# Designing a minibinder against a Salinisphaera DUF4440 protein

The starting design is a 63-residue minibinder that lays its third strand alongside a strand of its target, a DUF4440 domain-containing protein from an unclassified Salinisphaera. Every structure and outcome here is computed from models of the interface, not measured.

The target sequence, possibly one domain of the protein: MMLPFDMVDSSLQGEMNHGPLEADMARLERTQGVVRRALSDRDEFRLVDAAPVTEDIAQARQSYRYLYECNGCEIDLGRAAGAELVLTGWVQKVSNLIININATLYDVQRGKAIAGASVDMRGNTDRTWRAAALYLVHHSLPANYHARQAARNEQR

The starting binder: QNYRVYQEDGLYYFISGKKVIIFDADDPGIYIDDDLDLVFVLDKDGTLYIKDKDMNLLRKYKR

Structure prediction before any mutation:
């Protein structure tokens, strides 16, 4: 299951606007679509519909500023949706030049994070956000997931 | 420094271990990375220069 991505804007633009710019929030929505499609295209995942937990997600967003750091609500949401895995994510904007996209993959049954990744973007364009999202899903997350699985299997 | 750079679709991908940085060759700028002690300069022609913190050229990549 994929949770909605958070926009963490600590830039001067965000401060003066009293929150993220509409254009950056729109880009976040498009980028979430890229992540969702890329996850759906992978053979090792089947995307679980979050519709059953829509109200629970809304309630969590009232209780926490950001879903990606909701102190375990990602596990509770995953369990309620019948998911084995939950992906949280956020885009951090430090300036219009310095942005990163982040994700953490949680194992619902174990109640813990099993993989995380971050990709840095230099420049705030649709091309960099799309490329970073694709790299995150196709390369960074799988590599970190498989490295962790390999380490566990070597412990005999 | 153990890193690699590749290009695809007008983008540069800088990769050093788990660190990944994506530059748009059409978006010139100067970017400092204190963790790597590197300076990235992307010029108007889309050439990426990688320099040390003293601005000595280490590598360059043409579009």

Residues numbered up to 63 are the binder's, and higher numbers are the target's. The binder's V20 and I22 make backbone hydrogen bonds to the target strand, at D120 and R122. Beside this seam, L11, Y13, I15, V20 and I22 rest against a target helix running through R127, A131, A132 and Y135. Salt bridges join K19 to D120, and both D24 and D26 to R127. Each design is made from the current lead, initially this binder, and compared with it.

1. The first design combines L11F, Y13F and V20D. L11 rests on R127 and Y13 on Y135, while V20 lies against V119 and Y135. This binder should bind far less avidly than the current lead, and no reliable pose emerges. Pushing a charge into the nonpolar patch under V20 is a plausible cause, though the three swaps can't be separated.

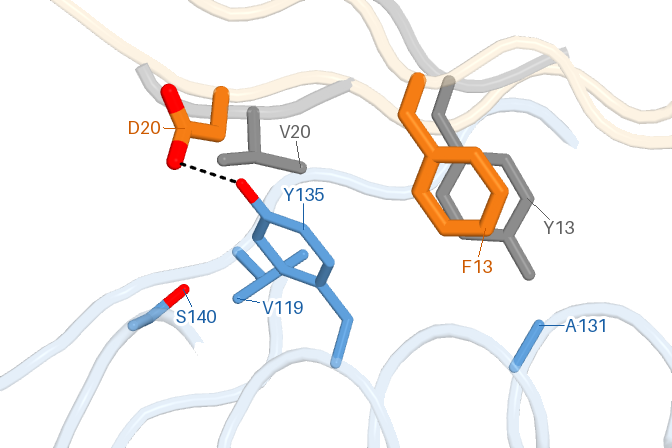
V20D and Y13F near V119, A131 and Y135, with old side chains in gray, new ones in orange and target residues in blue. Dashes in these pictures mark polar contacts in a single prediction; only those that persist from model to model count as bonds in the text.

2. Next come Y6D, F23Q and D24N. Y6 only grazes Y135, F23 leans on R122, and D24 hydrogen-bonds to T125 and pairs with R127. The mutant is predicted to bind much more weakly, with no settled placement on the target. Losing the ring against one arginine or the charge facing the other could each contribute.

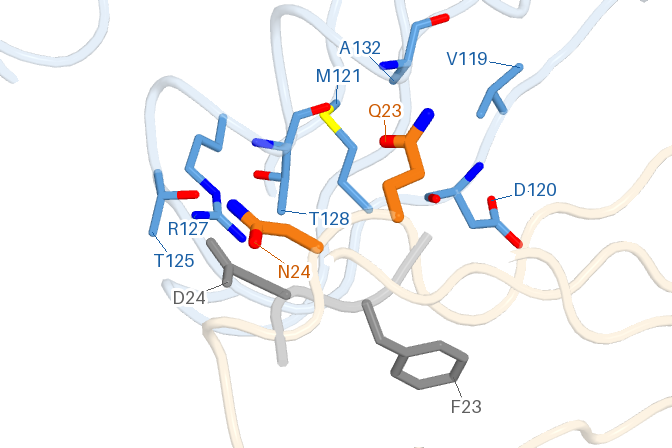
D24N and F23Q, laid onto the earlier design's pose, near M121, T125, R127 and T128.

3. Consider I15Y, on the second strand, where the isoleucine sits against Y135. Predicted affinity drops sharply, and the model cannot place the binder with confidence. A tyrosine ring is probably too bulky for the space next to the target's own tyrosine.

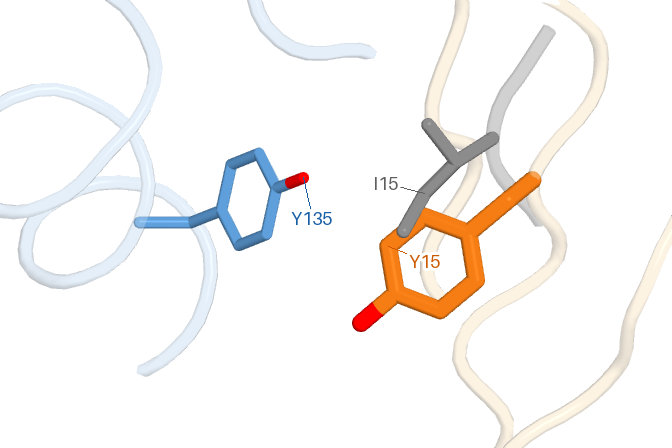
I15Y beside Y135.

4. I15E changes the same neighbor of Y135, along with D26T in the loop, where the aspartate forms a salt bridge to R127. In terms of predicted binding, this is a step backward. E15 still touches Y135 and adds a hydrogen bond to it, while T26 hydrogen-bonds to R127. These bonds may be poor compensation for a nonpolar contact and a charge pair.

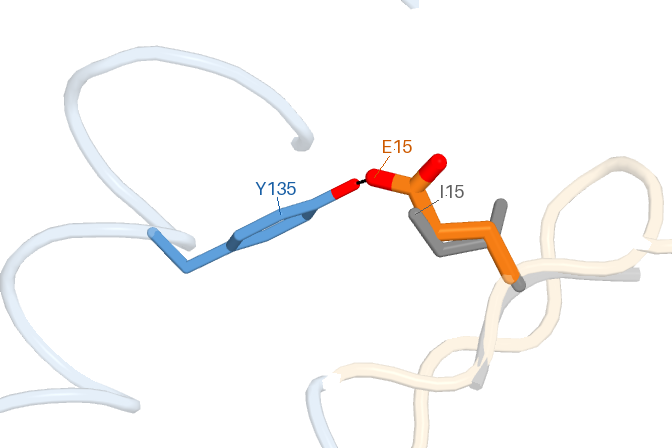
I15E beside Y135.

5. This design carries K19M, I22T and D27N. K19 pairs with D120, I22 nestles against V119, A131 and A132, and D27 brushes the G123–T125 loop. In the model, the combination seems to hurt badly, leaving no trustworthy pose. It removes a salt bridge and puts a hydroxyl in a nonpolar spot, and either might be responsible.

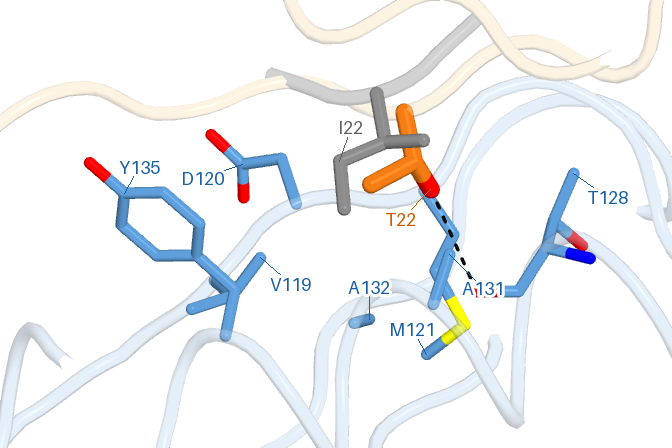
I22T among V119, M121, T128, A131 and A132.

6. L11V shortens the side chain resting on R127, and K19R changes the partner of D120. Swapping in both is expected to make a far stronger binder, which becomes the current lead. V11 touches A131 as well as R127, and R19 keeps the salt bridge, though it lies near the like-charged R122. Y13 gains contact with A131, I22 trades A131 for T128, and D24 settles against T125, while D9 and G10 give up their backbone hydrogen bonds to R127. The binder appears to reseat on the helix, but neither swap can claim the credit alone.

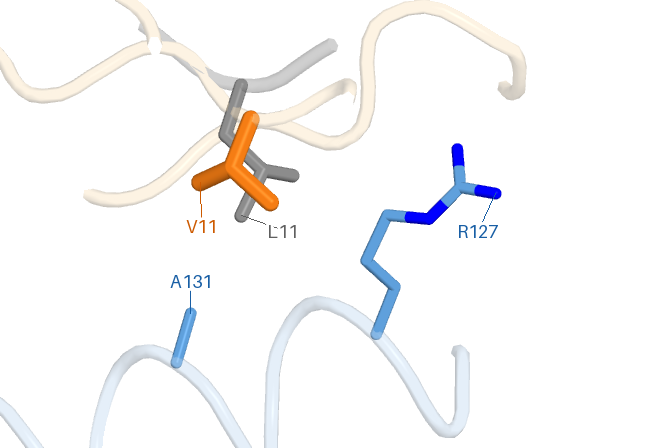
L11V next to R127 and A131.

7. I21E puts an acid on the third strand, where the isoleucine lies against D120. This binder should bind less avidly than the current lead. E21 forms a salt bridge with R122, but also sits near the negative D120. R19 loses its bridge to D120, and Y31 leaves L97 while gaining a hydrogen bond to R122. The new charge pair apparently costs more than it brings.

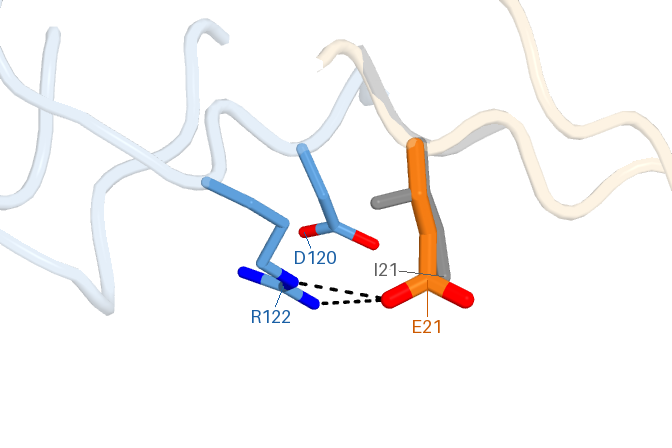
I21E with D120 and R122.

8. G10M, Y13R and F23V arrive together. G10 hardly reaches R127, Y13 covers A131 and Y135, and F23 lies on R122. The mutant is predicted to bind far less well, and its pose is uncertain. Two aromatic contacts disappear at once, which may explain the loss, although a role for the methionine can't be excluded.

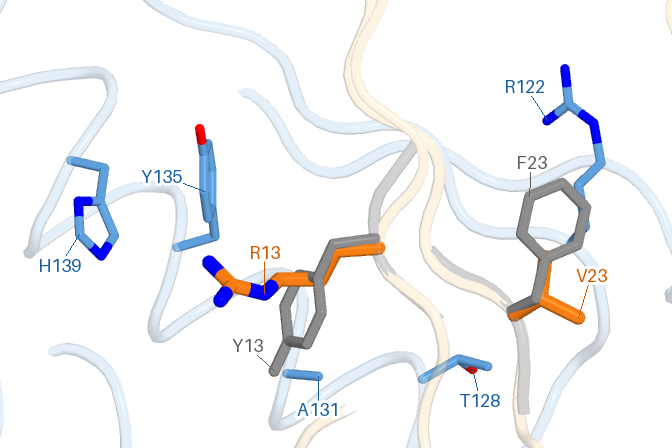
Y13R and F23V near R122, A131 and Y135.

9. Take D27N and I32V. D27 now rests on T125, and I32, on the fourth strand, has no lasting contact with the target. Predicted affinity is neither appreciably raised nor lowered, so the current lead stays. N27 touches T125 just as the aspartate does, and V32 remains out of contact. The charge at position 27 seems dispensable.

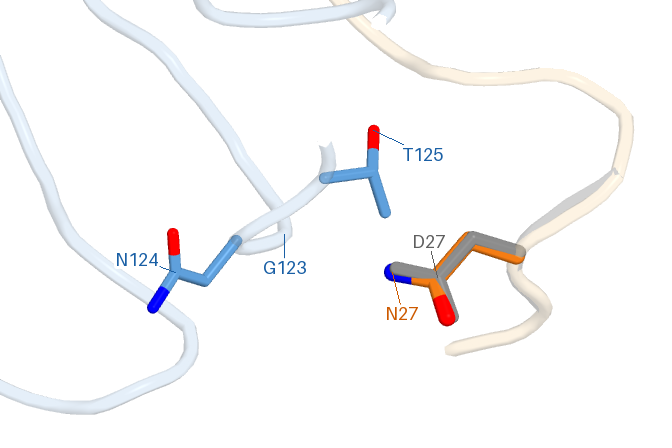
D27N by G123, N124 and T125.

10. K51F replaces a lysine on the sixth strand that makes no consistent contact with the target. For modelled binding, it is a large step backward. F51 doesn't engage the target either, and the only change is that I22 regains A131. The contacts don't explain this result.

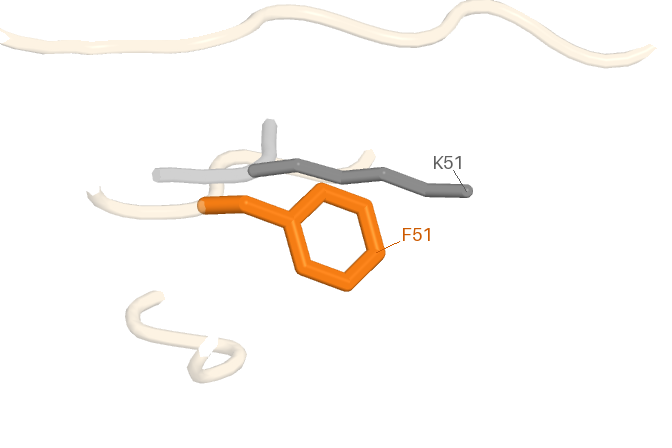
K51F, with no target residue close enough to draw.

11. R19K and I21N alter two residues that meet D120, the arginine through a salt bridge and the isoleucine through packing. The pair seems to hurt predicted binding. K19 makes no bridge here, yet remains near the positive R122. N21 shifts to R122 and hydrogen-bonds to it, as does Y31, which loses L97. This resembles design 7, suggesting that a polar residue at 21 unsettles its neighbors, though R19K may share the blame.

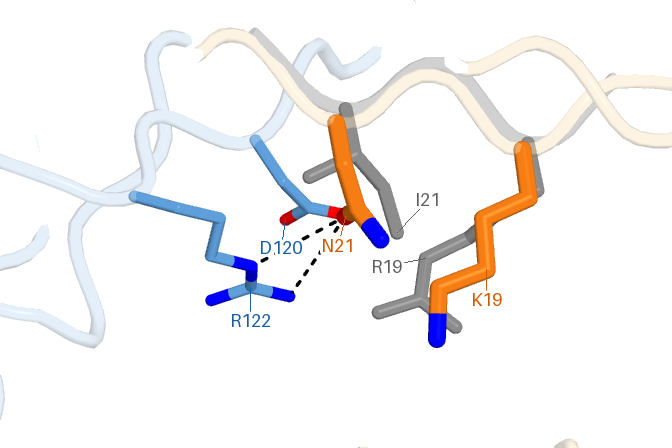
I21N and R19K with D120 and R122.

12. I21Y and D24W put large rings on the third strand. I21 lies on D120, while D24 touches, and makes polar bonds with, both T125 and R127. Swapping them in should leave a much weaker binder, and no convincing complex is found. Tryptophan cannot keep the salt bridge, and either ring may crowd the interface.

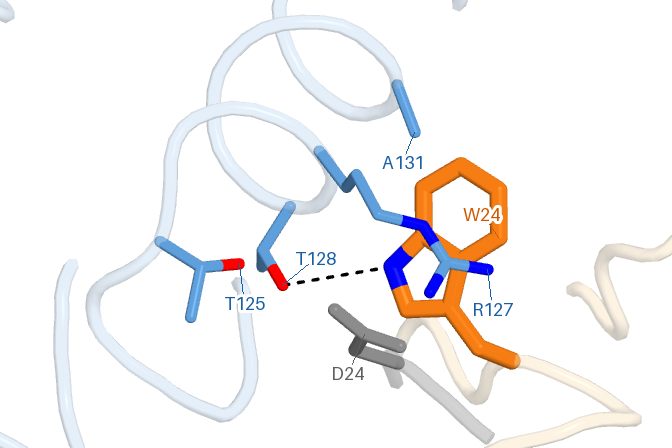
D24W near T125, R127, T128 and A131.

13. I22D changes a residue whose backbone bonds to D120 and R122 and whose side chain sits against V119, T128 and A132. This binder should bind far less avidly than the current lead, and it has no dependable pose. Burying a carboxylate between the target's strand and helix is probably very costly. That fits design 5, which also has a polar residue here.

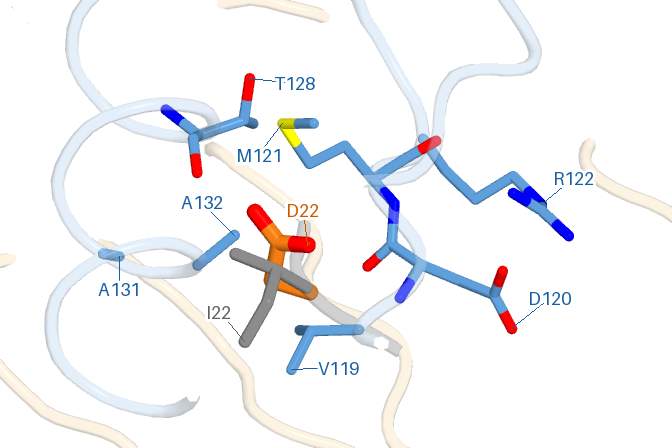
I22D, laid onto the earlier design's pose, among V119, M121, T128 and A132.

14. I22V trims the same side chain by one carbon. It comes with D27N, beside T125, and I30T, at a position with no regular target contact. The mutant is predicted to bind more avidly and becomes the current lead. V22 keeps both backbone bonds, still touches T128 and A132, and exchanges V119 for M121. N27 stays on T125, and T30 stays clear of the target. Since D27N makes little difference in design 9, a better fit by valine is a reasonable guess, but I30T could also matter.

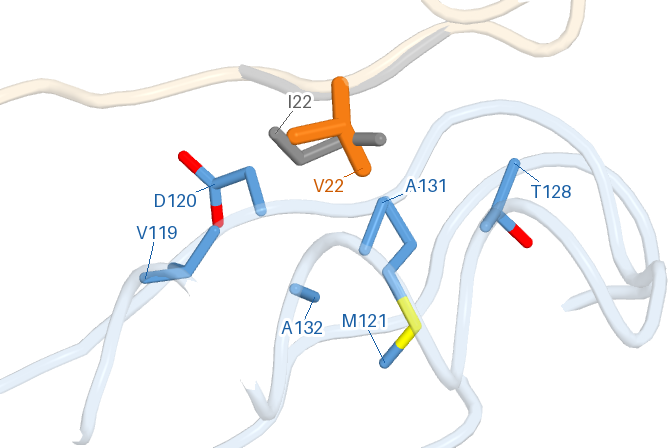
I22V among V119, M121, T128, A131 and A132.

15. Consider G10D, which adds a side chain to a loop glycine at the fringe of R127. Computed affinity stays about level, and the swap is not kept. D10 lies against R127 without forming a salt bridge, and the binder's R63 is no longer close to that arginine. These peripheral changes seem to count for little.

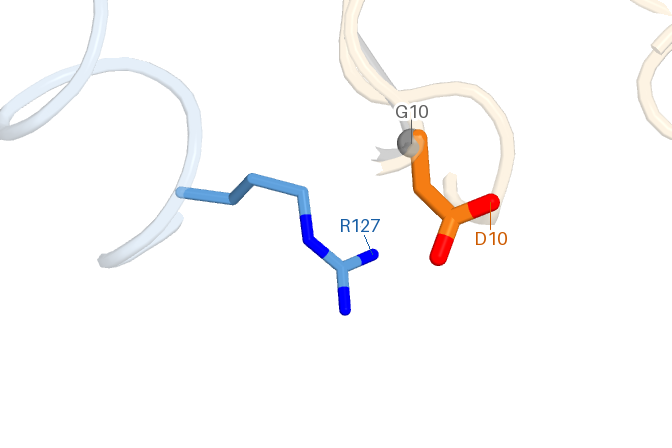
G10D beside R127.

16. R63K changes the binder's C-terminal residue, whose positive charge sits near R127 in the current lead. In terms of predicted binding, it is neither a real gain nor a real loss, so R63 stays. K63 makes no persistent contact with the target. Any repulsion from this chain end is probably weak.

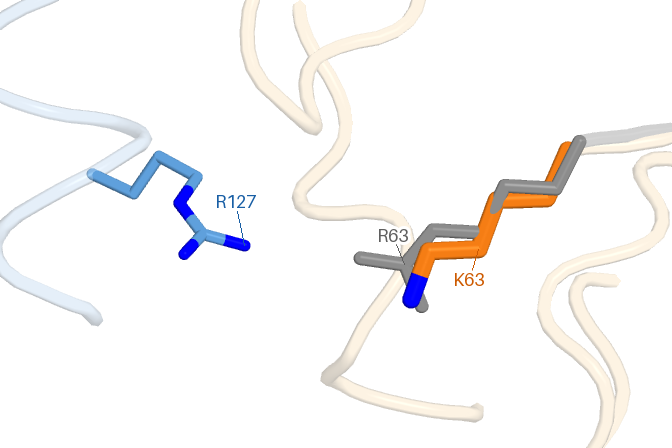
R63K and the target's R127.

17. G29I puts a branched side chain on the fourth strand, where the glycine has no stable contact with the target. The change seems to help predicted binding, and this design becomes the current lead. I29 reaches L97 and R122, and Y31 gains a hydrogen bond to R122, while a salt bridge from D33 to R122 is lost. The added nonpolar contact likely outweighs the lost charge pair.

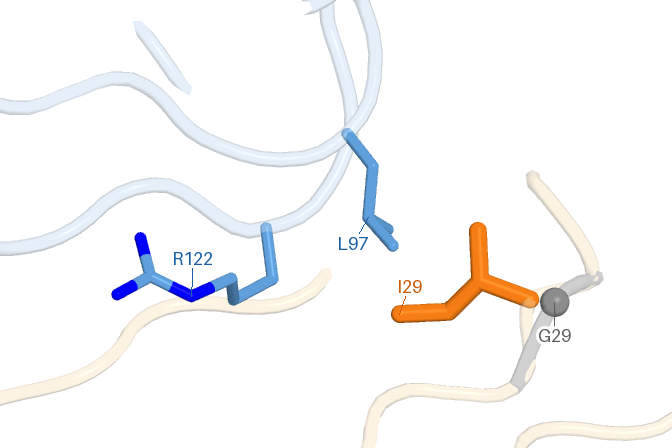
G29I next to L97 and R122.

The best design overall is design 17, carrying L11V, K19R, I22V, D27N, G29I and I30T. Its interface is modelled with confidence, and it is predicted to bind far better than the starting binder.

Its sequence: QNYRVYQEDGVYYFISGKRVIVFDADNPITYIDDDLDLVFVLDKDGTLYIKDKDMNLLRKYKR

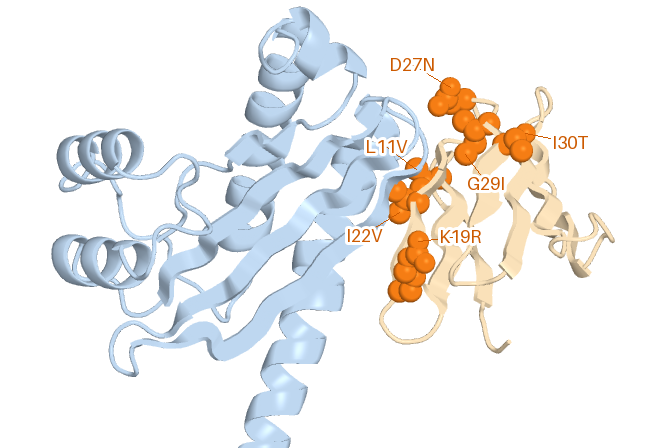
The whole final complex, with the target in pale blue, the binder in pale orange and side chains that differ from the start as orange spheres.

The predictions favor a binder that pairs its backbone with the target's D120 and R122 through positions 20 and 22, and covers the adjacent helix with compact nonpolar side chains. That means valine at 11, 20 and 22 and isoleucine at 15, with Y13 spanning A131 and Y135. Around R122, they favor I21, F23, I29 and Y31, the last two also reaching L97. The best design keeps complementary charges at the edges, with R19 facing D120, and D24 and D26 facing R127. Positions 10, 27, 32 and 63 look tolerant of the modest swaps tried.

The models argue most directly against an acid at 21 or 22, tyrosine at 15 and, for reasons the contacts don't reveal, phenylalanine at 51. Evidence from combined swaps also cautions against an acid at 20, or giving up the ring at 23 or the aspartate at 24. On this target, a new hydrogen bond or salt bridge is not predicted to pay when it displaces good nonpolar packing.